How can a binder grip a surface where exposed nonpolar side chains lie among charged ones, beside loops that offer backbone hydrogen bonds? This site on arabinose O-acetyltransferase poses that problem for a nanobody. Nothing here is measured: all structures and effects on binding are computed predictions.

Target sequence: MIKSEKAKMIAGELFNVYDPELVGERAIARQQVEAFNQLGETNPHKSQQIIKRLFGATGDKIEVHATFRCDYGYNLFVGEDFFANYDCVILDVAPIKIGKHCLLGPKVQIYSVNHPDDPQLRRNGAMGIGKSVNLGDDLWVGGGAIICPGVTLGNNVIVAAGSVVTKSFGDNVVVGGNPARVIREL

Starting nanobody: DVQLVESGGGLVQPGGSLRLSCAASGDIFRIRRMGWYRQAPGKQRELVATILDVDFTIYADSVKGRFTISRDNAKNTVYLQMNSLRPEDTAVYYCNALYNREEYSRGFYWGQGTLVTVSS

This is the structural model for those sequences.
């Protein structure tokens, strides 16, 4: 059975970024993101409703500050009491799951997409490959940090500001640096 | 589960109009958005129009100004009014629903499609 490019994208297989279905899906997300960012802080009830419709899942209490950007929205799942400060960018090509009571500082970037090492694949069809990101409960990600594709973080993890997280870490640690490593235990 | 039943396709002359309907049944409370996609012979499936709520409709550039998507919440039905039809609008039109499943997952449900042929 031939998989759609959307099915390949979600399954972490090589997929064509310019597939018309995927282009349309990103356009849906873009219009919601633009509406959210235009409202900003001046109409938080309406902007919160946009976020709840855009994300794949949220809890009842959610607070996302403009600006915010994502690729699809529906592959981003956040738990109860999620907070994201200004200018976060979450590229949810593959599923990104974030637990309960998580805080994202400003300019936090979370990526779930790579491109192949082979430049011909990047030129021909702009091929992508998804790698899911799984973040636990009680996370605090410092401003400017980057979480790379395929990363899993446990519960009660602090990511120091400006860190680049390229590998997974377990529960109850502070991680930092580029590439990030455990700084201390909690 | 969600079931989607399309109706309203058919043969129409260029410049004509058709109205497609998509009735949703089942666990409809989990539906986040509904929309229409189409697939012409030999082509990939593409977005036509999506409705999230009364204030948010999204259209492909190729159909803006000619097609209108609307929703009747009492009937759980989404409509696509297609005016000024052109031969390039010939395709199978699919209703689509984005549906939240339990445990941080989602489903995409498709109807079986309804054929629209625009021809002299």
């Amino acid at each position: 059975m031939i998989k759609s490019e959307k099915a390949k994208m979600i399954a972490g297989e090589l997929f064509n970024v310019y597939d018309p279905e995927l282009v349309g899906e990103r356009a849906i997300a873009r219009q919601q993101v633009e509406a959210f960012n235009q409202l900003g802080e001046t109409n938080p009830h309406k902007s919160q409703q946009i976020i709840k419709r855009l994300f794949g899942a949220t809890g009842d209490k959610i607070e996302v500050h403009a600006t915010f950007r994502c690729d699809y929205g529906y592959n981003l799942f956040v738990g109860e009491d999620f907070f994201a400060n200004y200018d976060c960018v979450i590229l949810d090509v593959a599923p990104i799951k974030i637990g309960k009571h998580c805080l994202l500082g400003p300019k936090v970037q979370i990526y779930s997409v790579n491109h192949p090492d082979d430049p011909q694949l990047r030129r021909n069809g702009a091929m992508g490959i998804g790698k899911s990101v799984n973040l636990g409960d009680d996370l605090w990600v410092g401003g400017g940090a980057i979480i790379c594709p395929g990363v899993t973080l446990g519960n009660n993890v602090i990511v120091a500001a400006g860190s680049v997280v390229t590998k997974s870490f377990g529960d109850n640690v502070v991680v930092g640096g580029n590439p990030a490593r455990v700084i201390r235990e909690l | 589960d969600v079931q989607l039943v399309e109706s309203g396709g058919g043969l129409v002359q260029p410049g004509g109009s058709l109205r497609l309907s998509c009735a949703a049944s089942g666990d409809i409370f989990r539906i986040r958005r509904m929309g229409w996609y189409r697939q012409a012979p030999g082509k990939q499936r593409e977005l036509v129009a999506t409705i999230l709520d009364v204030d948010f409709t999204i259209y492909a550039d190729s159909v803006k100004g000619r097609f209108t998507i609307s929703r009747d919440n009492a009937k759980n039905t989404v409509y696509l009014q297609m005016n000024s039809l052109r031969p390039e609008d010939t395709a199978v039109y699919y209703c689509n629903a984005l549906y939240n499943r339990e445990e941080y997952s989602r489903g995409f449900y498709w109807g079986q499609g309804t054929l629209v042929t625009v021809s002299s």

Each trial alters the parent, meaning the best design so far. Residues belong to the binder unless marked as the target's, and numbering is sequential along each chain, not by an antibody scheme.

## Trial 1

Problem: Compare the R32->L variant with the parent: which is predicted to bind more tightly?

Solution: The variant, which becomes the parent. In CDR1, R32 rests against target R53 and hydrogen-bonds to the backbone of target R53 and F55. Leucine keeps just a backbone hydrogen bond with target R53, and R33 loses its salt bridge to target E25. However, R106 gains contacts with target K52 and G56. Removing a positive charge beside the target's arginine may also help.

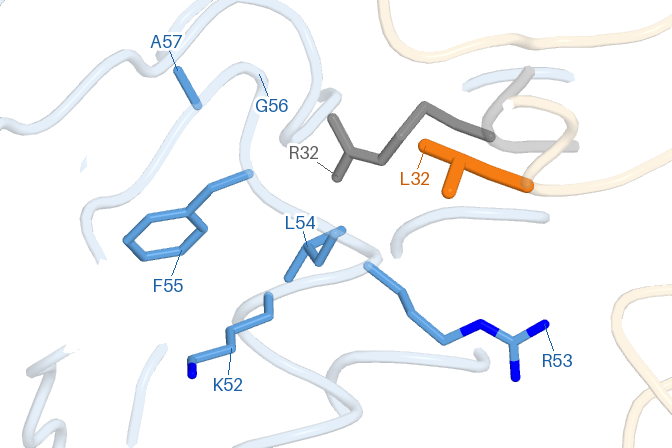
R32->L near target R53 and F55, with the old side chain gray, the new one orange and target residues blue. Throughout, dashed lines are the polar contacts of just the one model drawn; some don't hold up in repeat predictions, and the text doesn't count them.

## Trial 2

Problem: How would you describe the predicted impact of R106->T on binding?

Solution: Negative, most likely. In CDR3, R106 hydrogen-bonds to the backbone of target K52, F55 and G56. Threonine instead bonds to the backbone of target Y74 and touches target G56 and F77. Its short side chain probably cannot replace arginine's reach and hydrogen-bond donors.

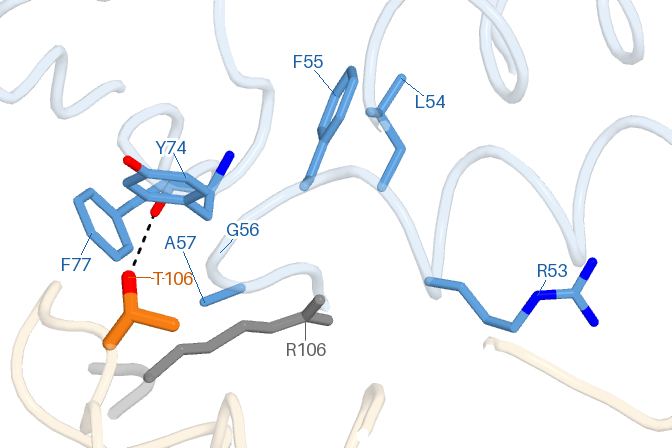
R106->T near target F55, G56, Y74 and F77.

## Trial 3

Problem: Determine whether F108->N retains, exceeds or falls short of the parent's predicted binding.

Solution: It falls far short. The CDR3 phenylalanine lies against target K6 and Y74, whereas the variant cannot be placed reliably. A small polar amide is probably a poor partner for the lysine's hydrocarbon stem and the tyrosine's ring.

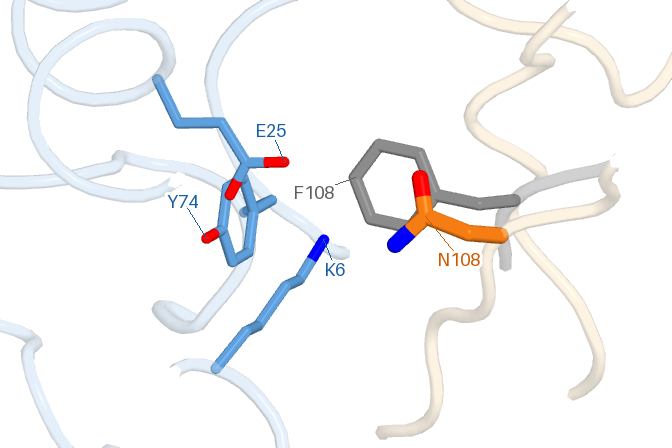
F108->N near target K6, E25 and Y74.

## Trial 4

Problem: Which is expected to bind more tightly, the F108->M variant or the parent?

Solution: The parent, by far. Again no dependable binding arrangement emerges. Methionine is nonpolar but flexible, suggesting that target K6 and Y74 favor a flat ring over hydrophobicity alone.

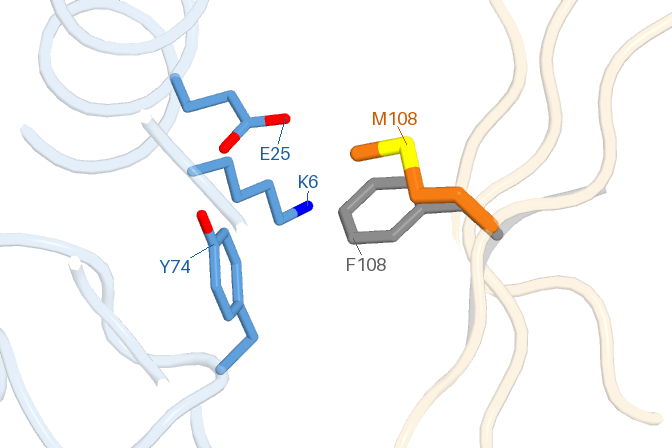
F108->M near target K6, E25 and Y74.

## Trial 5

Problem: What is the predicted impact of F56->I + Y104->L + S105->Q on binding?

Solution: Probably negative. In CDR2, F56 covers target Q31, Q32 and A35, while isoleucine finds no lasting contact. In CDR3, L104 settles against target A57, which tyrosine only grazes, and position 105 stays peripheral. Losing the ring against the helix is a plausible cause, though it is not tested alone.

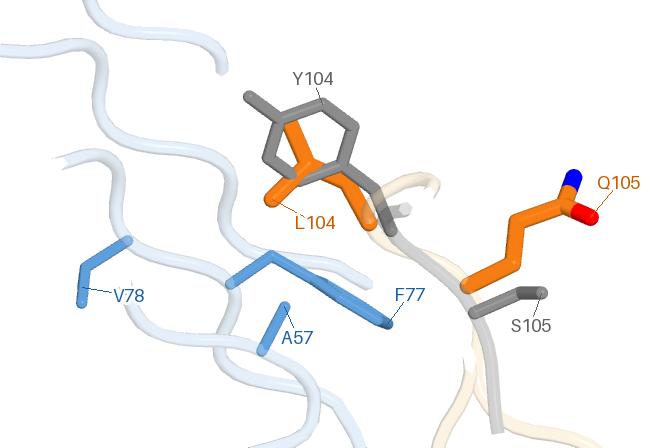
Y104->L + S105->Q near target A57, F77 and V78.

## Trial 6

Problem: Does I58->N retain, exceed or fall short of the parent's modelled binding?

Solution: It falls far short. I58 in CDR2 nestles against target I28 and Q31; with asparagine, the binder's placement becomes uncertain. Burying an amide against the target's isoleucine probably costs hydration with little return.

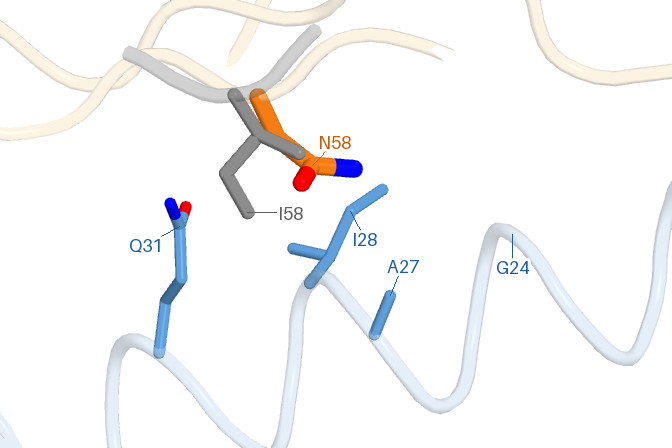
I58->N near target A27, I28 and Q31.

## Trial 7

Problem: Compare D53->Y + F56->Y + R106->N with the parent: which has the stronger predicted binding?

Solution: The parent, by a wide margin. Its D53 forms a salt bridge with target R53, F56 covers the target helix, and R106 bonds to target backbone. The variant has no trustworthy structure, so contacts cannot apportion the blame.

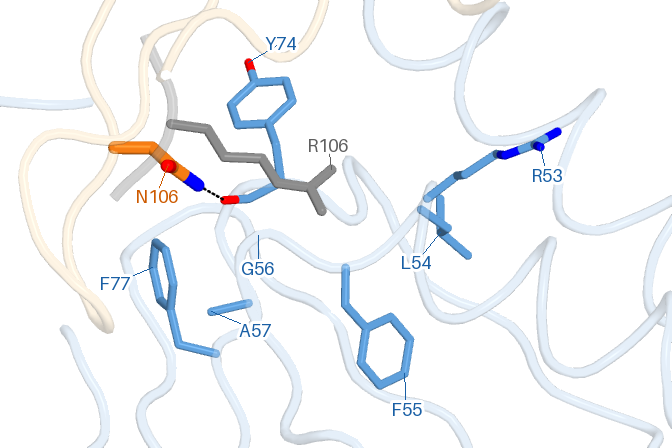
R106->N near target R53, F55 and G56.

## Trial 8

Problem: How would you describe the expected impact of Y104->W on binding?

Solution: Negligible, most likely, so Y104 stays. Tyrosine skims target A57, F77 and V78, while tryptophan leans on target F77 and K97. The contacts do not explain why closer packing brings no gain.

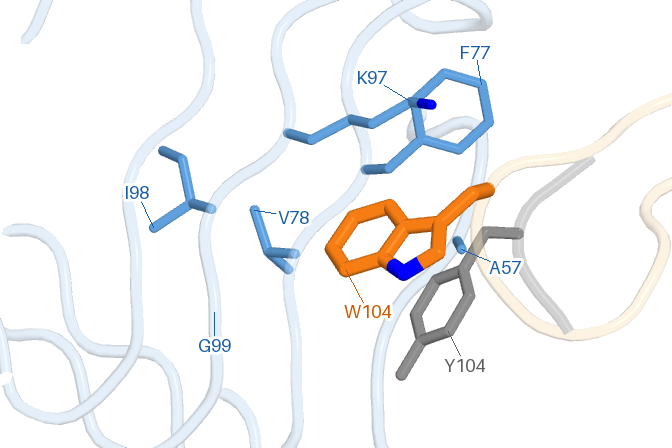
Y104->W near target A57, F77 and K97.

## Trial 9

Problem: Determine whether D53->S retains, exceeds or falls short of the parent's computed binding.

Solution: It roughly retains it, and the parent stands. CDR2 loses its salt bridge to target R53, but Y104 gains packing with target V78 and a hydrogen bond to the backbone of target I98. Either these compensate or the bridge may be worth little.

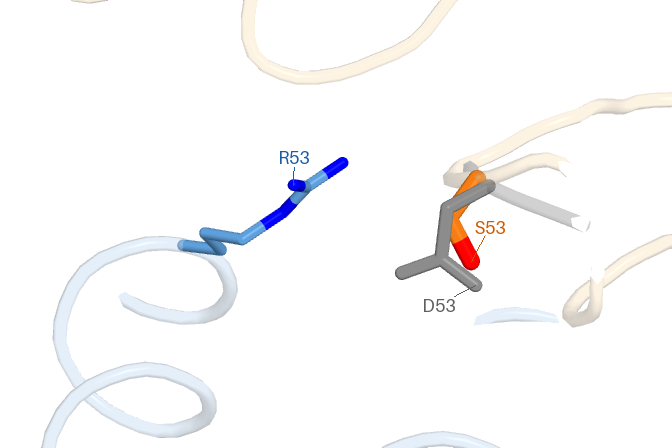
D53->S near target R53.

## Trial 10

Problem: Which is predicted to bind more tightly, the L52->I variant or the parent?

Solution: Neither; they look equivalent, and leucine stays. Both isomers touch target Q32 from CDR2, and isoleucine also reaches target R53. This position seems tolerant of altered branching.

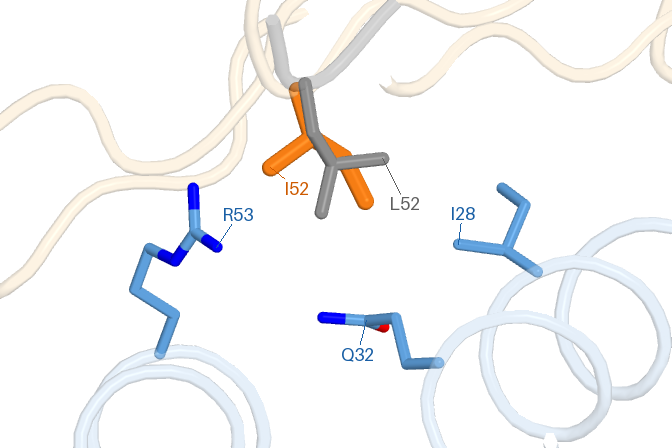
L52->I near target I28, Q32 and R53.

## Trial 11

Problem: What impact on binding is predicted for T57->G + R106->H + F108->N?

Solution: Strongly negative, most likely. G57 in CDR2 gives up a faint contact with target Q31, H106 moves to target K6, Y74 and N75, and N108 merely brushes target K6. The binder shifts, separating framework R45 from target E21 and L47 from target G24. Given trial 3, F108->N could suffice to explain the loss.

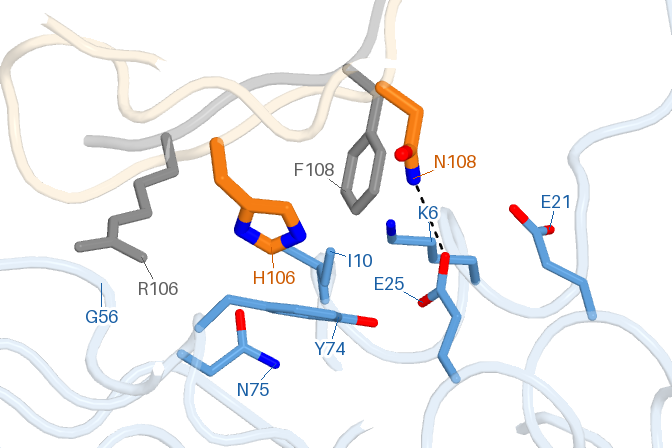
R106->H + F108->N near target K6, Y74 and N75.

## Trial 12

Problem: Does L52->V + Y104->P + R106->P retain, exceed or fall short of the parent's predicted binding?

Solution: It falls far short. V52 still meets target Q32, and P104 makes only glancing contacts. P106 lies against target Y74 and F77 without arginine's hydrogen bonds, and the binder moves. Proline restricts the backbone, so CDR3 may be distorted.

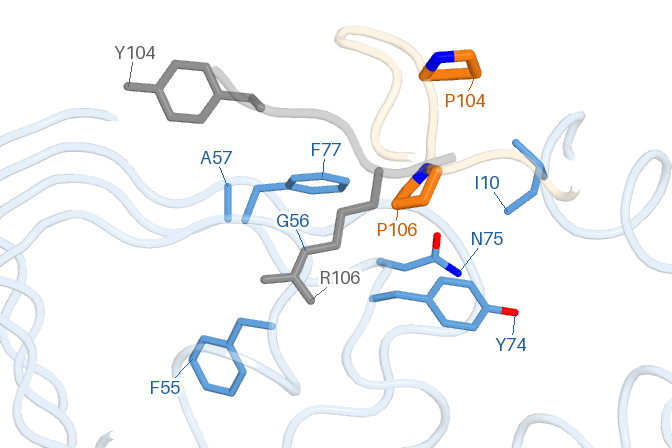
Y104->P + R106->P near target G56, Y74 and F77.

## Trial 13

Problem: Compare T50->S + L52->V + N100->R with the parent: which is expected to bind more tightly?

Solution: The variant, and all three substitutions carry forward. In CDR2, S50 preserves contact with target I28, while V52 trades packing against target Q32 for a backbone hydrogen bond with target R53. In CDR3, N100 hardly reaches target G56, but the longer arginine bonds to the backbone of target K52, which R106 releases. R33 regains its bridge to target E25, L98 meets target Y74, and I58 exchanges target Q31 for A27. No substitution can be credited individually.

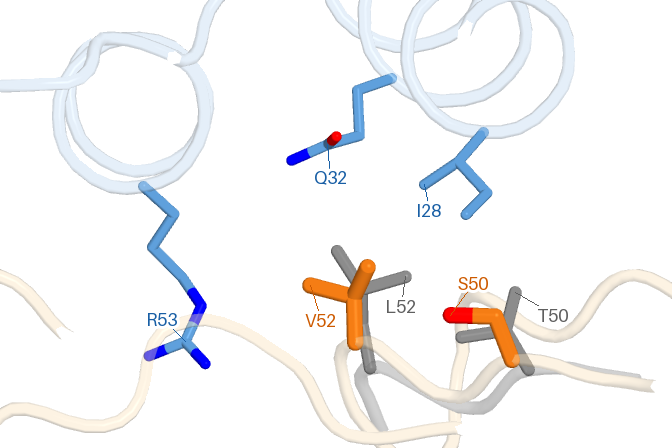
T50->S + L52->V near target I28, Q32 and R53.

## Trial 14

Problem: How would you describe the modelled impact of I58->V on binding?

Solution: Positive, most likely; this becomes the parent. Valine keeps isoleucine's contacts with target A27 and I28 and adds target Q31. F56 also gains target Q32, and R100 target A57. A smaller side chain that, unlike asparagine, remains nonpolar may let CDR2 sit closer.

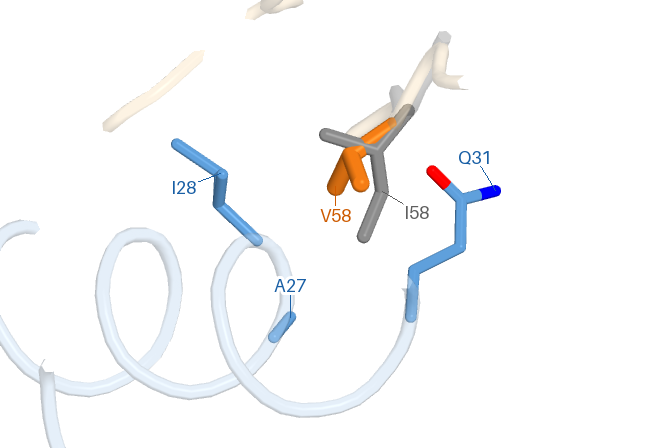
I58->V near target A27, I28 and Q31.

## Trial 15

Problem: Determine whether R106->Y retains, exceeds or falls short of the parent's predicted binding.

Solution: It falls short. Here R106 hydrogen-bonds to target N75 and the backbone of target Y74, and rests on target F77. Tyrosine touches the same residues but forfeits that backbone bond, which may matter. R33 also loses contact with target Y74, and F56 with target Q32.

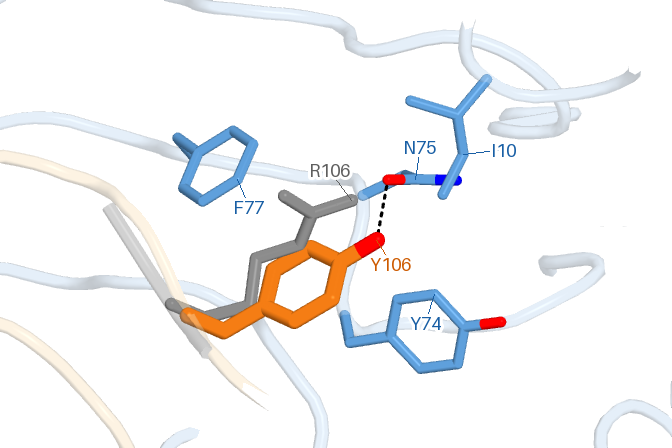
R106->Y near target Y74, N75 and F77.

## Trial 16

Problem: Which has the tighter computed binding, the D55->Y variant or the parent?

Solution: Neither; they appear equivalent, so D55 stays. This CDR2 aspartate only grazes target K46, and tyrosine finds no stable partner, suggesting a peripheral position.

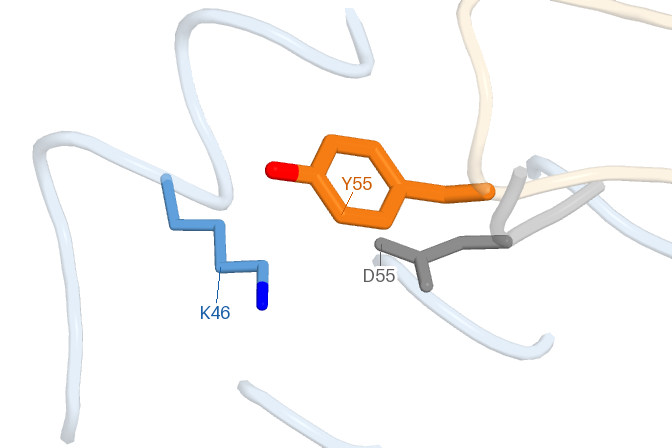
D55->Y near target K46.

## What the target favors

The best design comes from trial 14 and carries R32->L + T50->S + L52->V + I58->V + N100->R. Its predicted binding is far better than the starting nanobody's, with moderate confidence in the modelled interface.

Final sequence: DVQLVESGGGLVQPGGSLRLSCAASGDIFRILRMGWYRQAPGKQRELVASIVDVDFTVYADSVKGRFTISRDNAKNTVYLQMNSLRPEDTAVYYCNALYRREEYSRGFYWGQGTLVTVSS

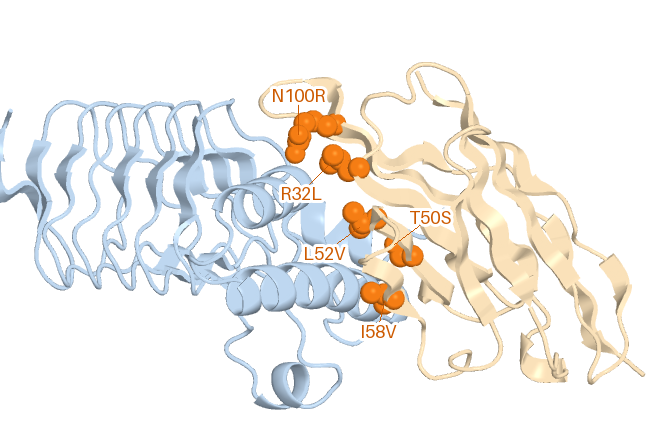
The final complex, with the target pale blue, the binder pale orange and side chains that differ from the start as orange spheres.

The predictions favor phenylalanine at binder position 108 against target K6 and Y74, a small nonpolar residue at 58 against target I28, and probably a ring at 56 along the same helix. They prefer leucine to arginine at 32, but arginine at 106, where it donates hydrogen bonds to target backbone. R100 does likewise and is favored together with S50 and V52. Framework Y37, R45 and L47, with R33 in CDR1, hold the stretch from target E21 to I28, though none is varied.

Positions 52, 53, 55 and 104 tolerate the single substitutions tried. The predictions argue against a polar side chain at 58, losing the ring at 108, replacing R106 and, less certainly, putting prolines into CDR3.